# Designing a minibinder for bacterial glutamyl-tRNA amidotransferase

This site on a bacterial glutamyl-tRNA amidotransferase poses a mixed chemical problem. Its helices place nonpolar side chains among lysines and acidic residues, while its loops offer polar side chains and backbone groups. A binder must cover this surface without stranding charges or hydrogen-bonding groups away from water.

Target sequence: MALIDTIKQNQLEARKNQNKERLSIIQVVLSALKNESIAKQKELSDEEVIVVLQRQVKQSNDAMKDFITGKRQDLVDQTIKEIAVLSEFLPAQMSQSDVEKEVQKIIAEFGEVGPNDFGKVMGIAMSKLKGKADGNIVGATVKKSLTK

Starting 92-residue minibinder: SDDDDRRRVLVLMRATYEDADGDEVTENVVVRVDVPRDADDEEALAEAVERKLREMFGPDLRVVDGFVYVMDSGDLYALELVDGRLRLTRVR

All structures here are computer models, and every effect on binding is predicted from them rather than measured. Swaps always refer to the binder, and each is made on the working design, the best one so far.

## 1. Design M56R

Problem: State whether M56R is favourable or unfavourable for binding.

Solution: Strongly unfavourable, the model predicts, so it is dropped. Met56, in the binder's first helix, rests against target Gln93. With arginine, no reliable bound arrangement emerges, suggesting that this spot tolerates charge poorly.

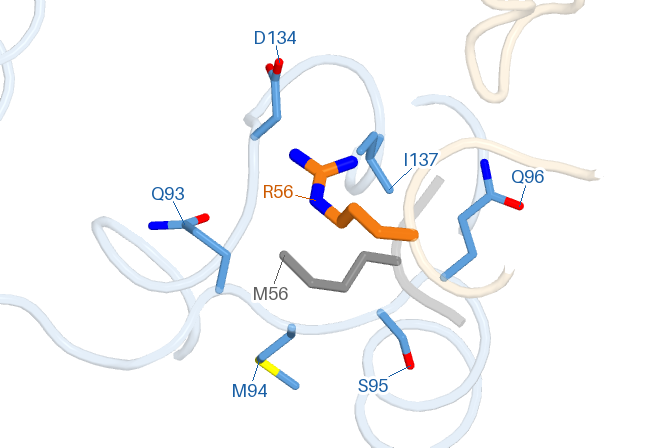
M56R beside target Gln93 to Gln96, Asp134 and Ile137, with the old side chain gray, the new one orange and target residues blue. Here and below, any dashes link polar atoms that lie close in one sampled model; the discussion ignores those that don't recur across predictions.

## 2. Design F57T/M71H

Problem: Is F57T/M71H a gain-of-affinity pair?

Solution: No, predicted affinity falls, and neither swap stays. The binder's loop residue Met71 lies against target Ala84, Ser87 and Glu88, whereas histidine only grazes Ala84. In the binder's helix, Thr57 meets target Asp134, replacing phenylalanine's faint contacts with Gln96 and Ile137. The whole binder also shifts, and its new contacts apparently fail to repay those lost.

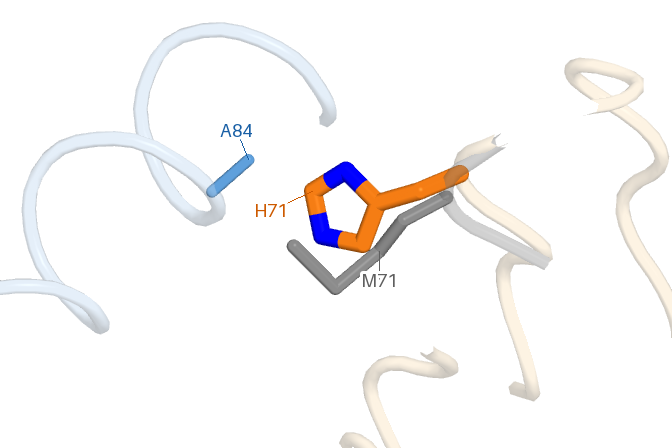
M71H near target Ala84, with the old binder laid onto the new pose.

## 3. Design Y17F/F67R

Problem: Should Y17F/F67R go into the affinity-maturation round?

Solution: No; it is predicted to undermine binding severely, leaving no dependable pose. Binder Tyr17 hydrogen-bonds to target Asn136, and binder Phe67 covers target Val76 and Ile80. Either removing the hydroxyl or bringing charge to that nonpolar patch could be responsible.

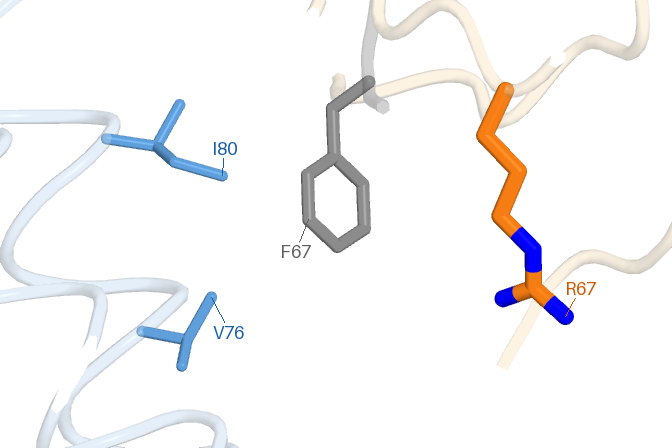
F67R overlaid on the earlier pose, near target Val76 and Ile80.

## 4. Design A20D/F67K/M71P

Problem: Is binding preserved in the A20D/F67K/M71P variant?

Solution: No, modelled binding is greatly reduced, and the variant, which cannot be placed reliably, is discarded. Aspartate may crowd target Gly139 and Ala140, where the binder's small Ala20 sits. Lysine puts charge at binder position 67, and proline replaces Met71's packing side chain with a rigid ring. These effects cannot be separated.

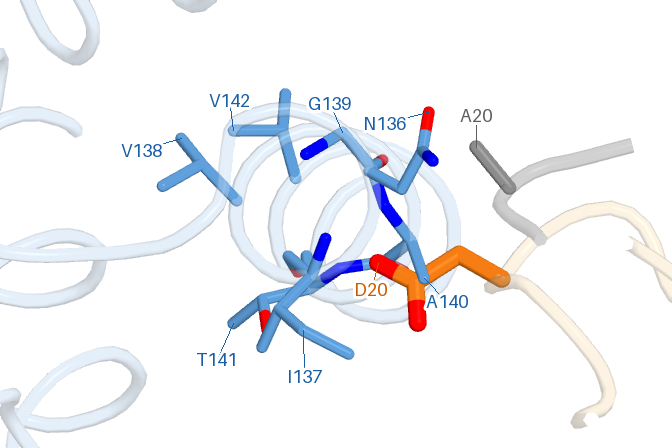
A20D overlaid on the earlier pose, near target Asn136 to Val142.

## 5. Design L10M/V31H

Problem: State whether L10M/V31H helps or harms binding.

Solution: It harms predicted binding badly and is set aside. On the binder's first two strands, Leu10 touches target Ile83 and Ala84, and Val31 touches target Gln93. Flexible methionine or polar histidine may fit less snugly, but there is no trustworthy complex to inspect.

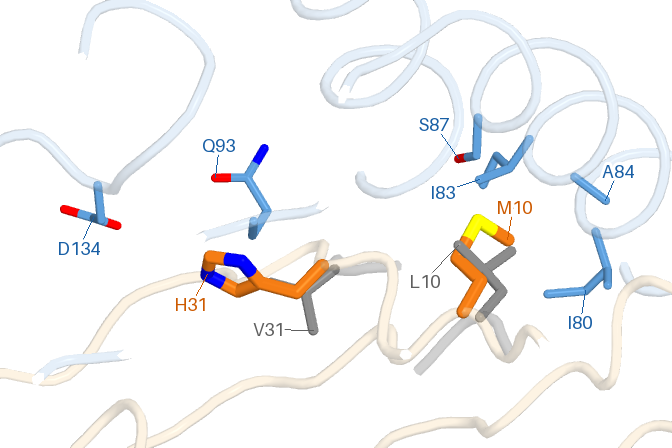
L10M/V31H with target Ile80, Ile83, Ala84, Ser87, Gln93 and Asp134.

## 6. Design M56I

Problem: Is M56I a gain-of-affinity swap?

Solution: Yes, predicted affinity improves, and this becomes the working design. Both side chains lean on target Gln93, so the contacts alone do not explain the gain. Isoleucine may offer similar nonpolar packing with less flexibility to lose on binding.

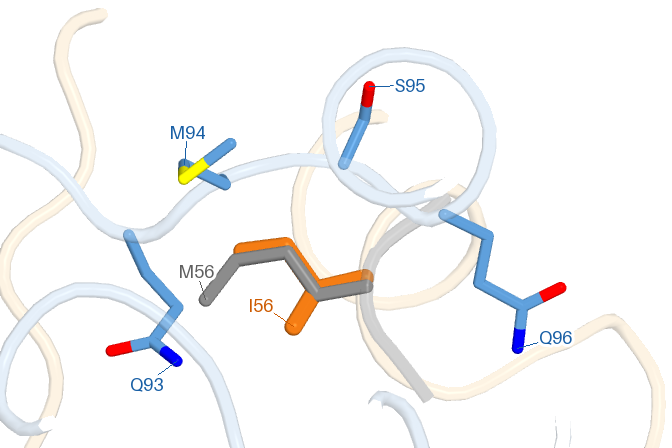
M56I beside target Gln93, Met94, Ser95 and Gln96.

## 7. Design I56E/F57L

Problem: Should I56E/F57L be carried forward?

Solution: No; computed binding deteriorates sharply, with no credible pose. Glutamate puts a charge where binder Ile56 meets target Gln93. Alongside M56R, this suggests that neither charge suits the position, although shrinking binder Phe57 may contribute.

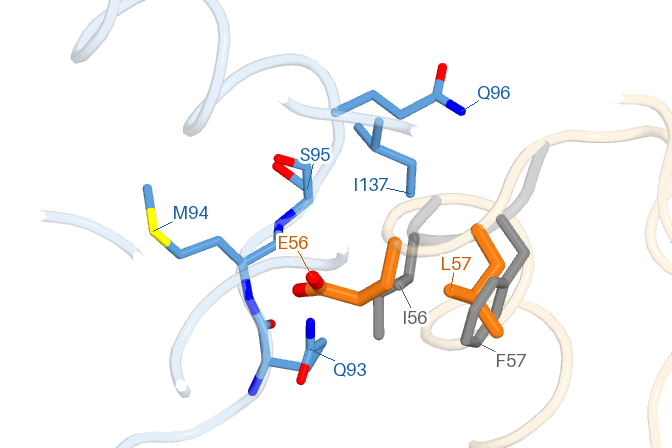
I56E/F57L overlaid on the earlier pose, near target Gln93 to Gln96 and Ile137.

## 8. Design R32K

Problem: Is binding preserved in the R32K variant?

Solution: Yes, predicted binding is essentially preserved, and the working design stays as it is. On the binder's second strand, either residue hydrogen-bonds to the backbone of target Ser87 and Leu90, touches Ala92 and pairs backbone to backbone with Gln93. Both positive side chains are suitable donors for carbonyl oxygens.

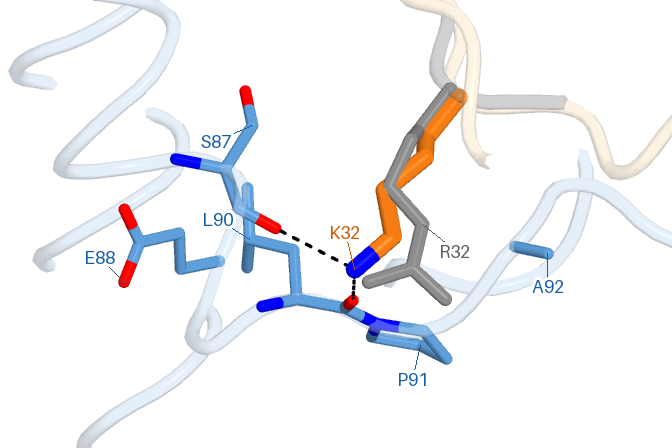
R32K with target Ser87, Glu88 and Leu90 to Ala92.

## 9. Design L10M/E55H

Problem: Is L10M/E55H favourable or unfavourable for binding?

Solution: Highly unfavourable in the prediction; the binder finds no convincing position, and both swaps are dropped. Binder Glu55 bonds to target Gln96 through backbone atoms, which histidine also has. Suspicion falls again on L10M, though it has not been tested alone.

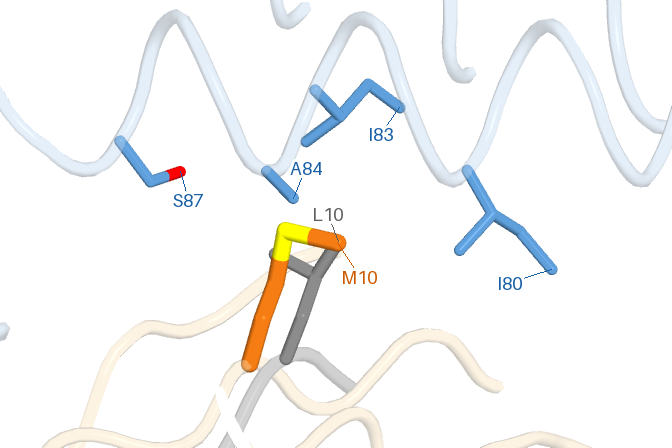
L10M with target Ile80, Ile83, Ala84 and Ser87.

## 10. Design R6V/V29L

Problem: Does R6V/V29L bring a gain in affinity?

Solution: Yes, modelled affinity improves, and both swaps join the working design. The longer Leu29, on the binder's second strand, just reaches target Asn61 and Asp134. Binder position 6 makes no lasting target contact before or after, and binder Met71 loses its contact with target Ala84. These small changes do not clearly explain the gain.

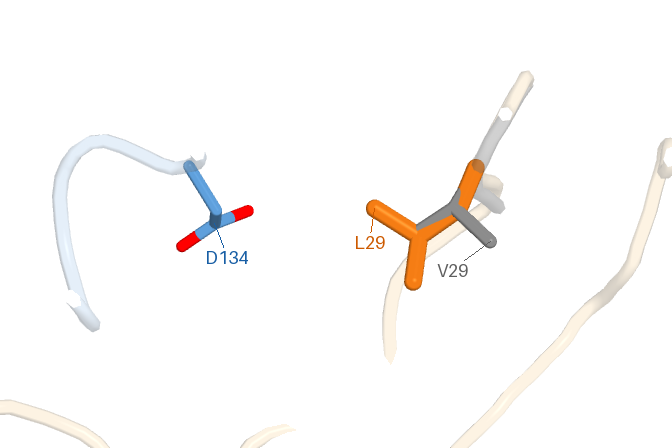
V29L near target Asp134.

## 11. Design D34E/F67L/L81E

Problem: Should D34E/F67L/L81E go into the affinity-maturation round?

Solution: Optional; predicted binding seems unaffected, and the set is not adopted. Binder Leu67 only brushes target Met64, Ile68, Val76 and Ile80, but keeps the patch nonpolar. Neither new glutamate steadily touches the target. Binder Arg32 loses its backbone bond to target Gln93, while binder Met71 trades target Ser87 and Glu88 for Ala84.

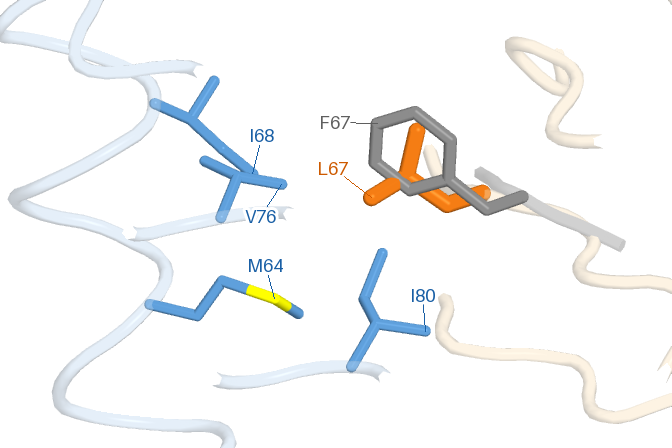
F67L with target Met64, Ile68, Val76 and Ile80.

## 12. Design R32K

Problem: With R6V/V29L now present, is binding preserved in the R32K variant?

Solution: Yes, computed binding is about the same, so arginine stays. Lysine again reproduces the bonds to the target backbone. Binder Leu12 gains contact with target Met64, without evident benefit.

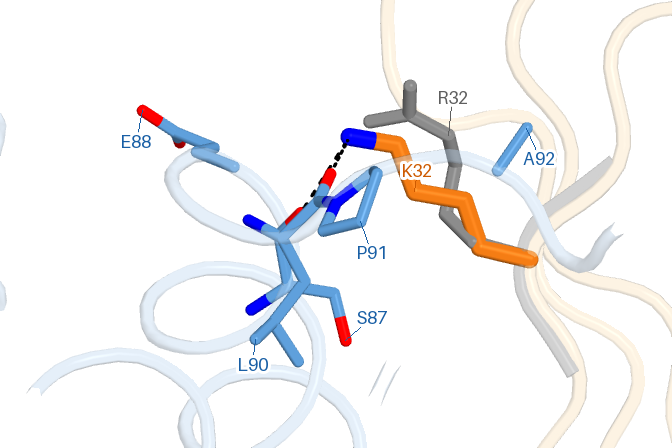
R32K beside target Ser87, Glu88 and Leu90 to Ala92.

## 13. Design R32K/D34E/L81E

Problem: State whether R32K/D34E/L81E is favourable or unfavourable for binding.

Solution: Favourable, by prediction, and all three enter the working design. Binder Lys32 keeps the backbone bonds, and the longer Glu34 settles against target Ala92, which aspartate only skims. Binder Glu81, on the fourth strand, has no steady target partner. Elsewhere, binder Leu10 gains target Ser87, and binder Leu12 gains target Met64. Each swap has appeared in a neutral design, so the benefit may depend on combining them while keeping Phe67.

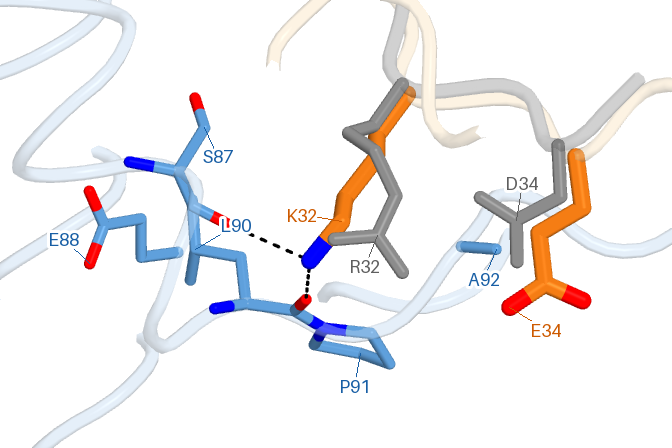
R32K/D34E with target Ser87, Glu88 and Leu90 to Ala92.

## 14. Design N28T/M71I

Problem: Is N28T/M71I a gain-of-affinity pair?

Solution: No, predicted affinity drops steeply, and the pair is rejected. Binder Thr28 retains asparagine's contact with target Lys65. Binder Ile71, however, loses methionine's hold on target Ser87 and Glu88, and binder Leu10 also leaves Ser87. The loop may need methionine's unbranched reach, which would also fit design 2, though neither design isolates it.

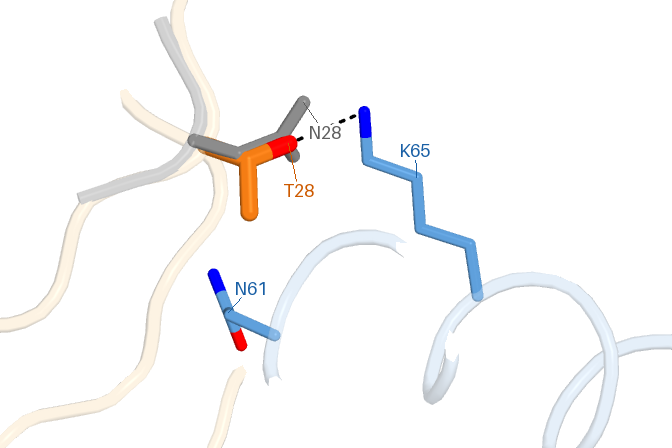
N28T near target Asn61 and Lys65.

## 15. Design K32F/E55Q

Problem: Should K32F/E55Q be carried forward?

Solution: No; it is expected to weaken binding greatly. Binder Phe32 lies along target Leu90, Pro91 and Ala92 and keeps the backbone pairing with Gln93, but its ring cannot donate lysine's hydrogen bonds to Ser87 and Leu90. Binder Gln55 retains the backbone bond to target Gln96, making K32F the likelier cause. Binder Leu10 and Asn28 also lose target Ser87 and Lys65, respectively.

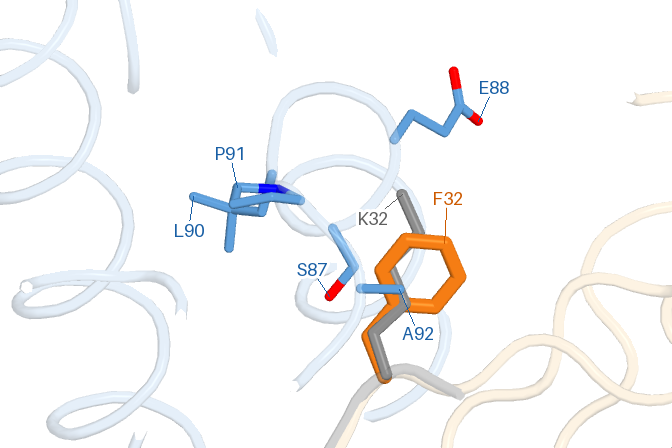
K32F with target Ser87, Glu88 and Leu90 to Ala92.

## 16. Design V6R/K32R/I56M

Problem: Is binding preserved in the V6R/K32R/I56M variant?

Solution: No, modelled binding is reduced, so these starting residues are not restored. Binder Arg32 still bonds to target Ser87 and Leu90 but loses the backbone pairing with Gln93, and both it and binder Glu34 leave target Ala92. Binder Met56 still touches target Gln93, though design 6 suggests that this reversal also has a cost.

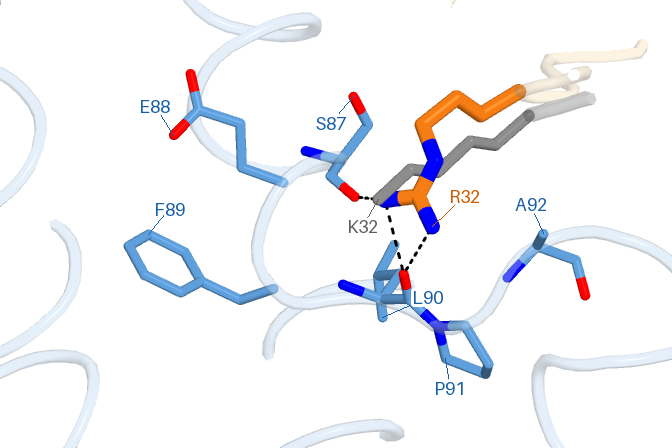
K32R with target Ser87 to Ala92.

## 17. Design L10H/E55Y/R92E

Problem: State whether L10H/E55Y/R92E helps or harms binding.

Solution: It harms predicted binding severely, gives no reliable complex and is dropped. Polar histidine may suit target Ile83 and Ala84 poorly, and tyrosine adds bulk near target Gln96. Binder Arg92 has only glancing contact with target Asp77 and Lys81, so the effect of reversing its charge is unclear. No single swap can be blamed.

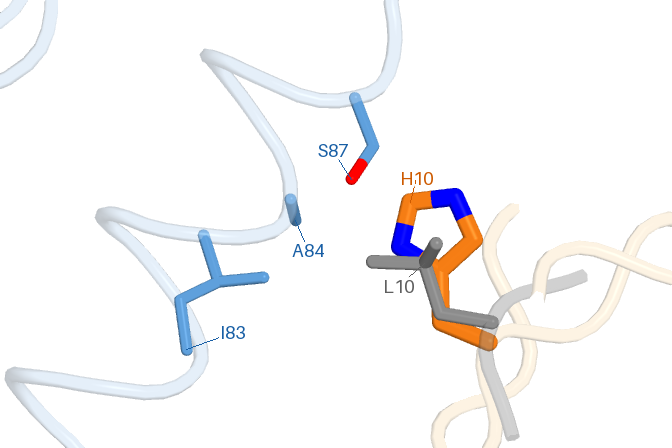
L10H with target Ile83, Ala84 and Ser87.

## 18. Design L12W

Problem: Is L12W a gain-of-affinity swap?

Solution: No, computed affinity is far lower, so leucine stays. On the binder's first strand, Leu12 nestles against target Met64 and Ile83. Tryptophan keeps Met64 and adds a hydrogen bond to target Asn61 but loses Ile83, while binder Phe67 parts from target Val76. The large ring probably disturbs packing worth more than the new bond.

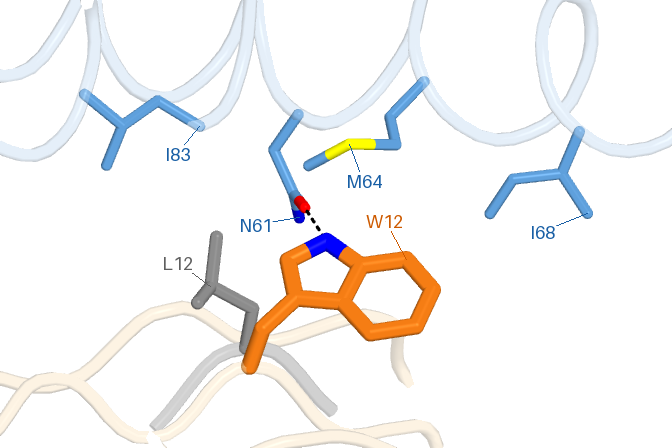
L12W with target Asn61, Met64, Ile68 and Ile83.

## What this target wants

Design 13 is the best overall. It carries R6V/V29L/R32K/D34E/M56I/L81E, has a confidently modelled interface and is predicted to bind far better than the starting design.

Final sequence: SDDDDVRRVLVLMRATYEDADGDEVTENLVVKVEVPRDADDEEALAEAVERKLREIFGPDLRVVDGFVYVMDSGDLYALEEVDGRLRLTRVR

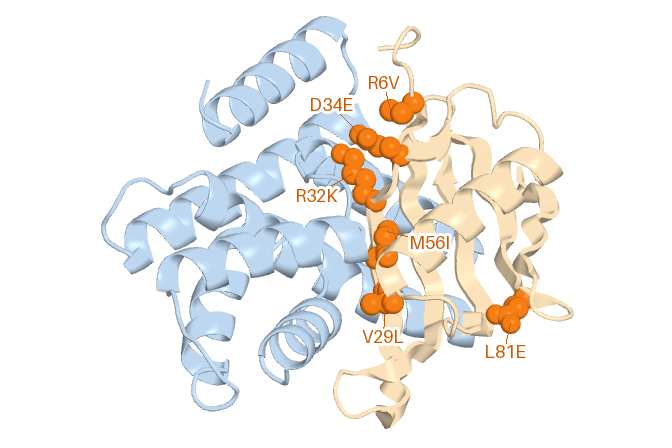
The final complex, with the target pale blue, the binder pale orange and side chains that differ from the start as orange spheres.

The predictions favour a nonpolar sheet face against the target's helices. Binder Leu10, Leu12, Phe67, Tyr69 and Leu76 together cover target Met64, Val76, Ile80, Ile83 and Ala84, and leucine appears tolerable at position 67. Nearby, they favour methionine at binder position 71, reaching target Ser87 and Glu88.

Along the adjoining target loop, they favour a long hydrogen-bond donor at binder position 32, with lysine doing best alongside Glu34 and Glu81. Isoleucine is preferred at binder position 56, against target Gln93, while binder Glu55 bonds to the backbone of target Gln96. Binder Val6 and Leu29 help as a pair, for unclear reasons. The best model also retains binder Tyr17 bonded to target Asp134 and Asn136, binder Ala20 against target Ala140, and a salt bridge from binder Asp21 to target Lys143.

The clearest things to avoid in the binder are arginine at 56 and tryptophan at 12, each tested alone. With less certainty, because the swaps come in groups, the predictions also disfavour glutamate at 56, positive charge at 67, replacing Leu10, Glu55 or Met71, and giving up the side-chain hydrogen bonds at 32.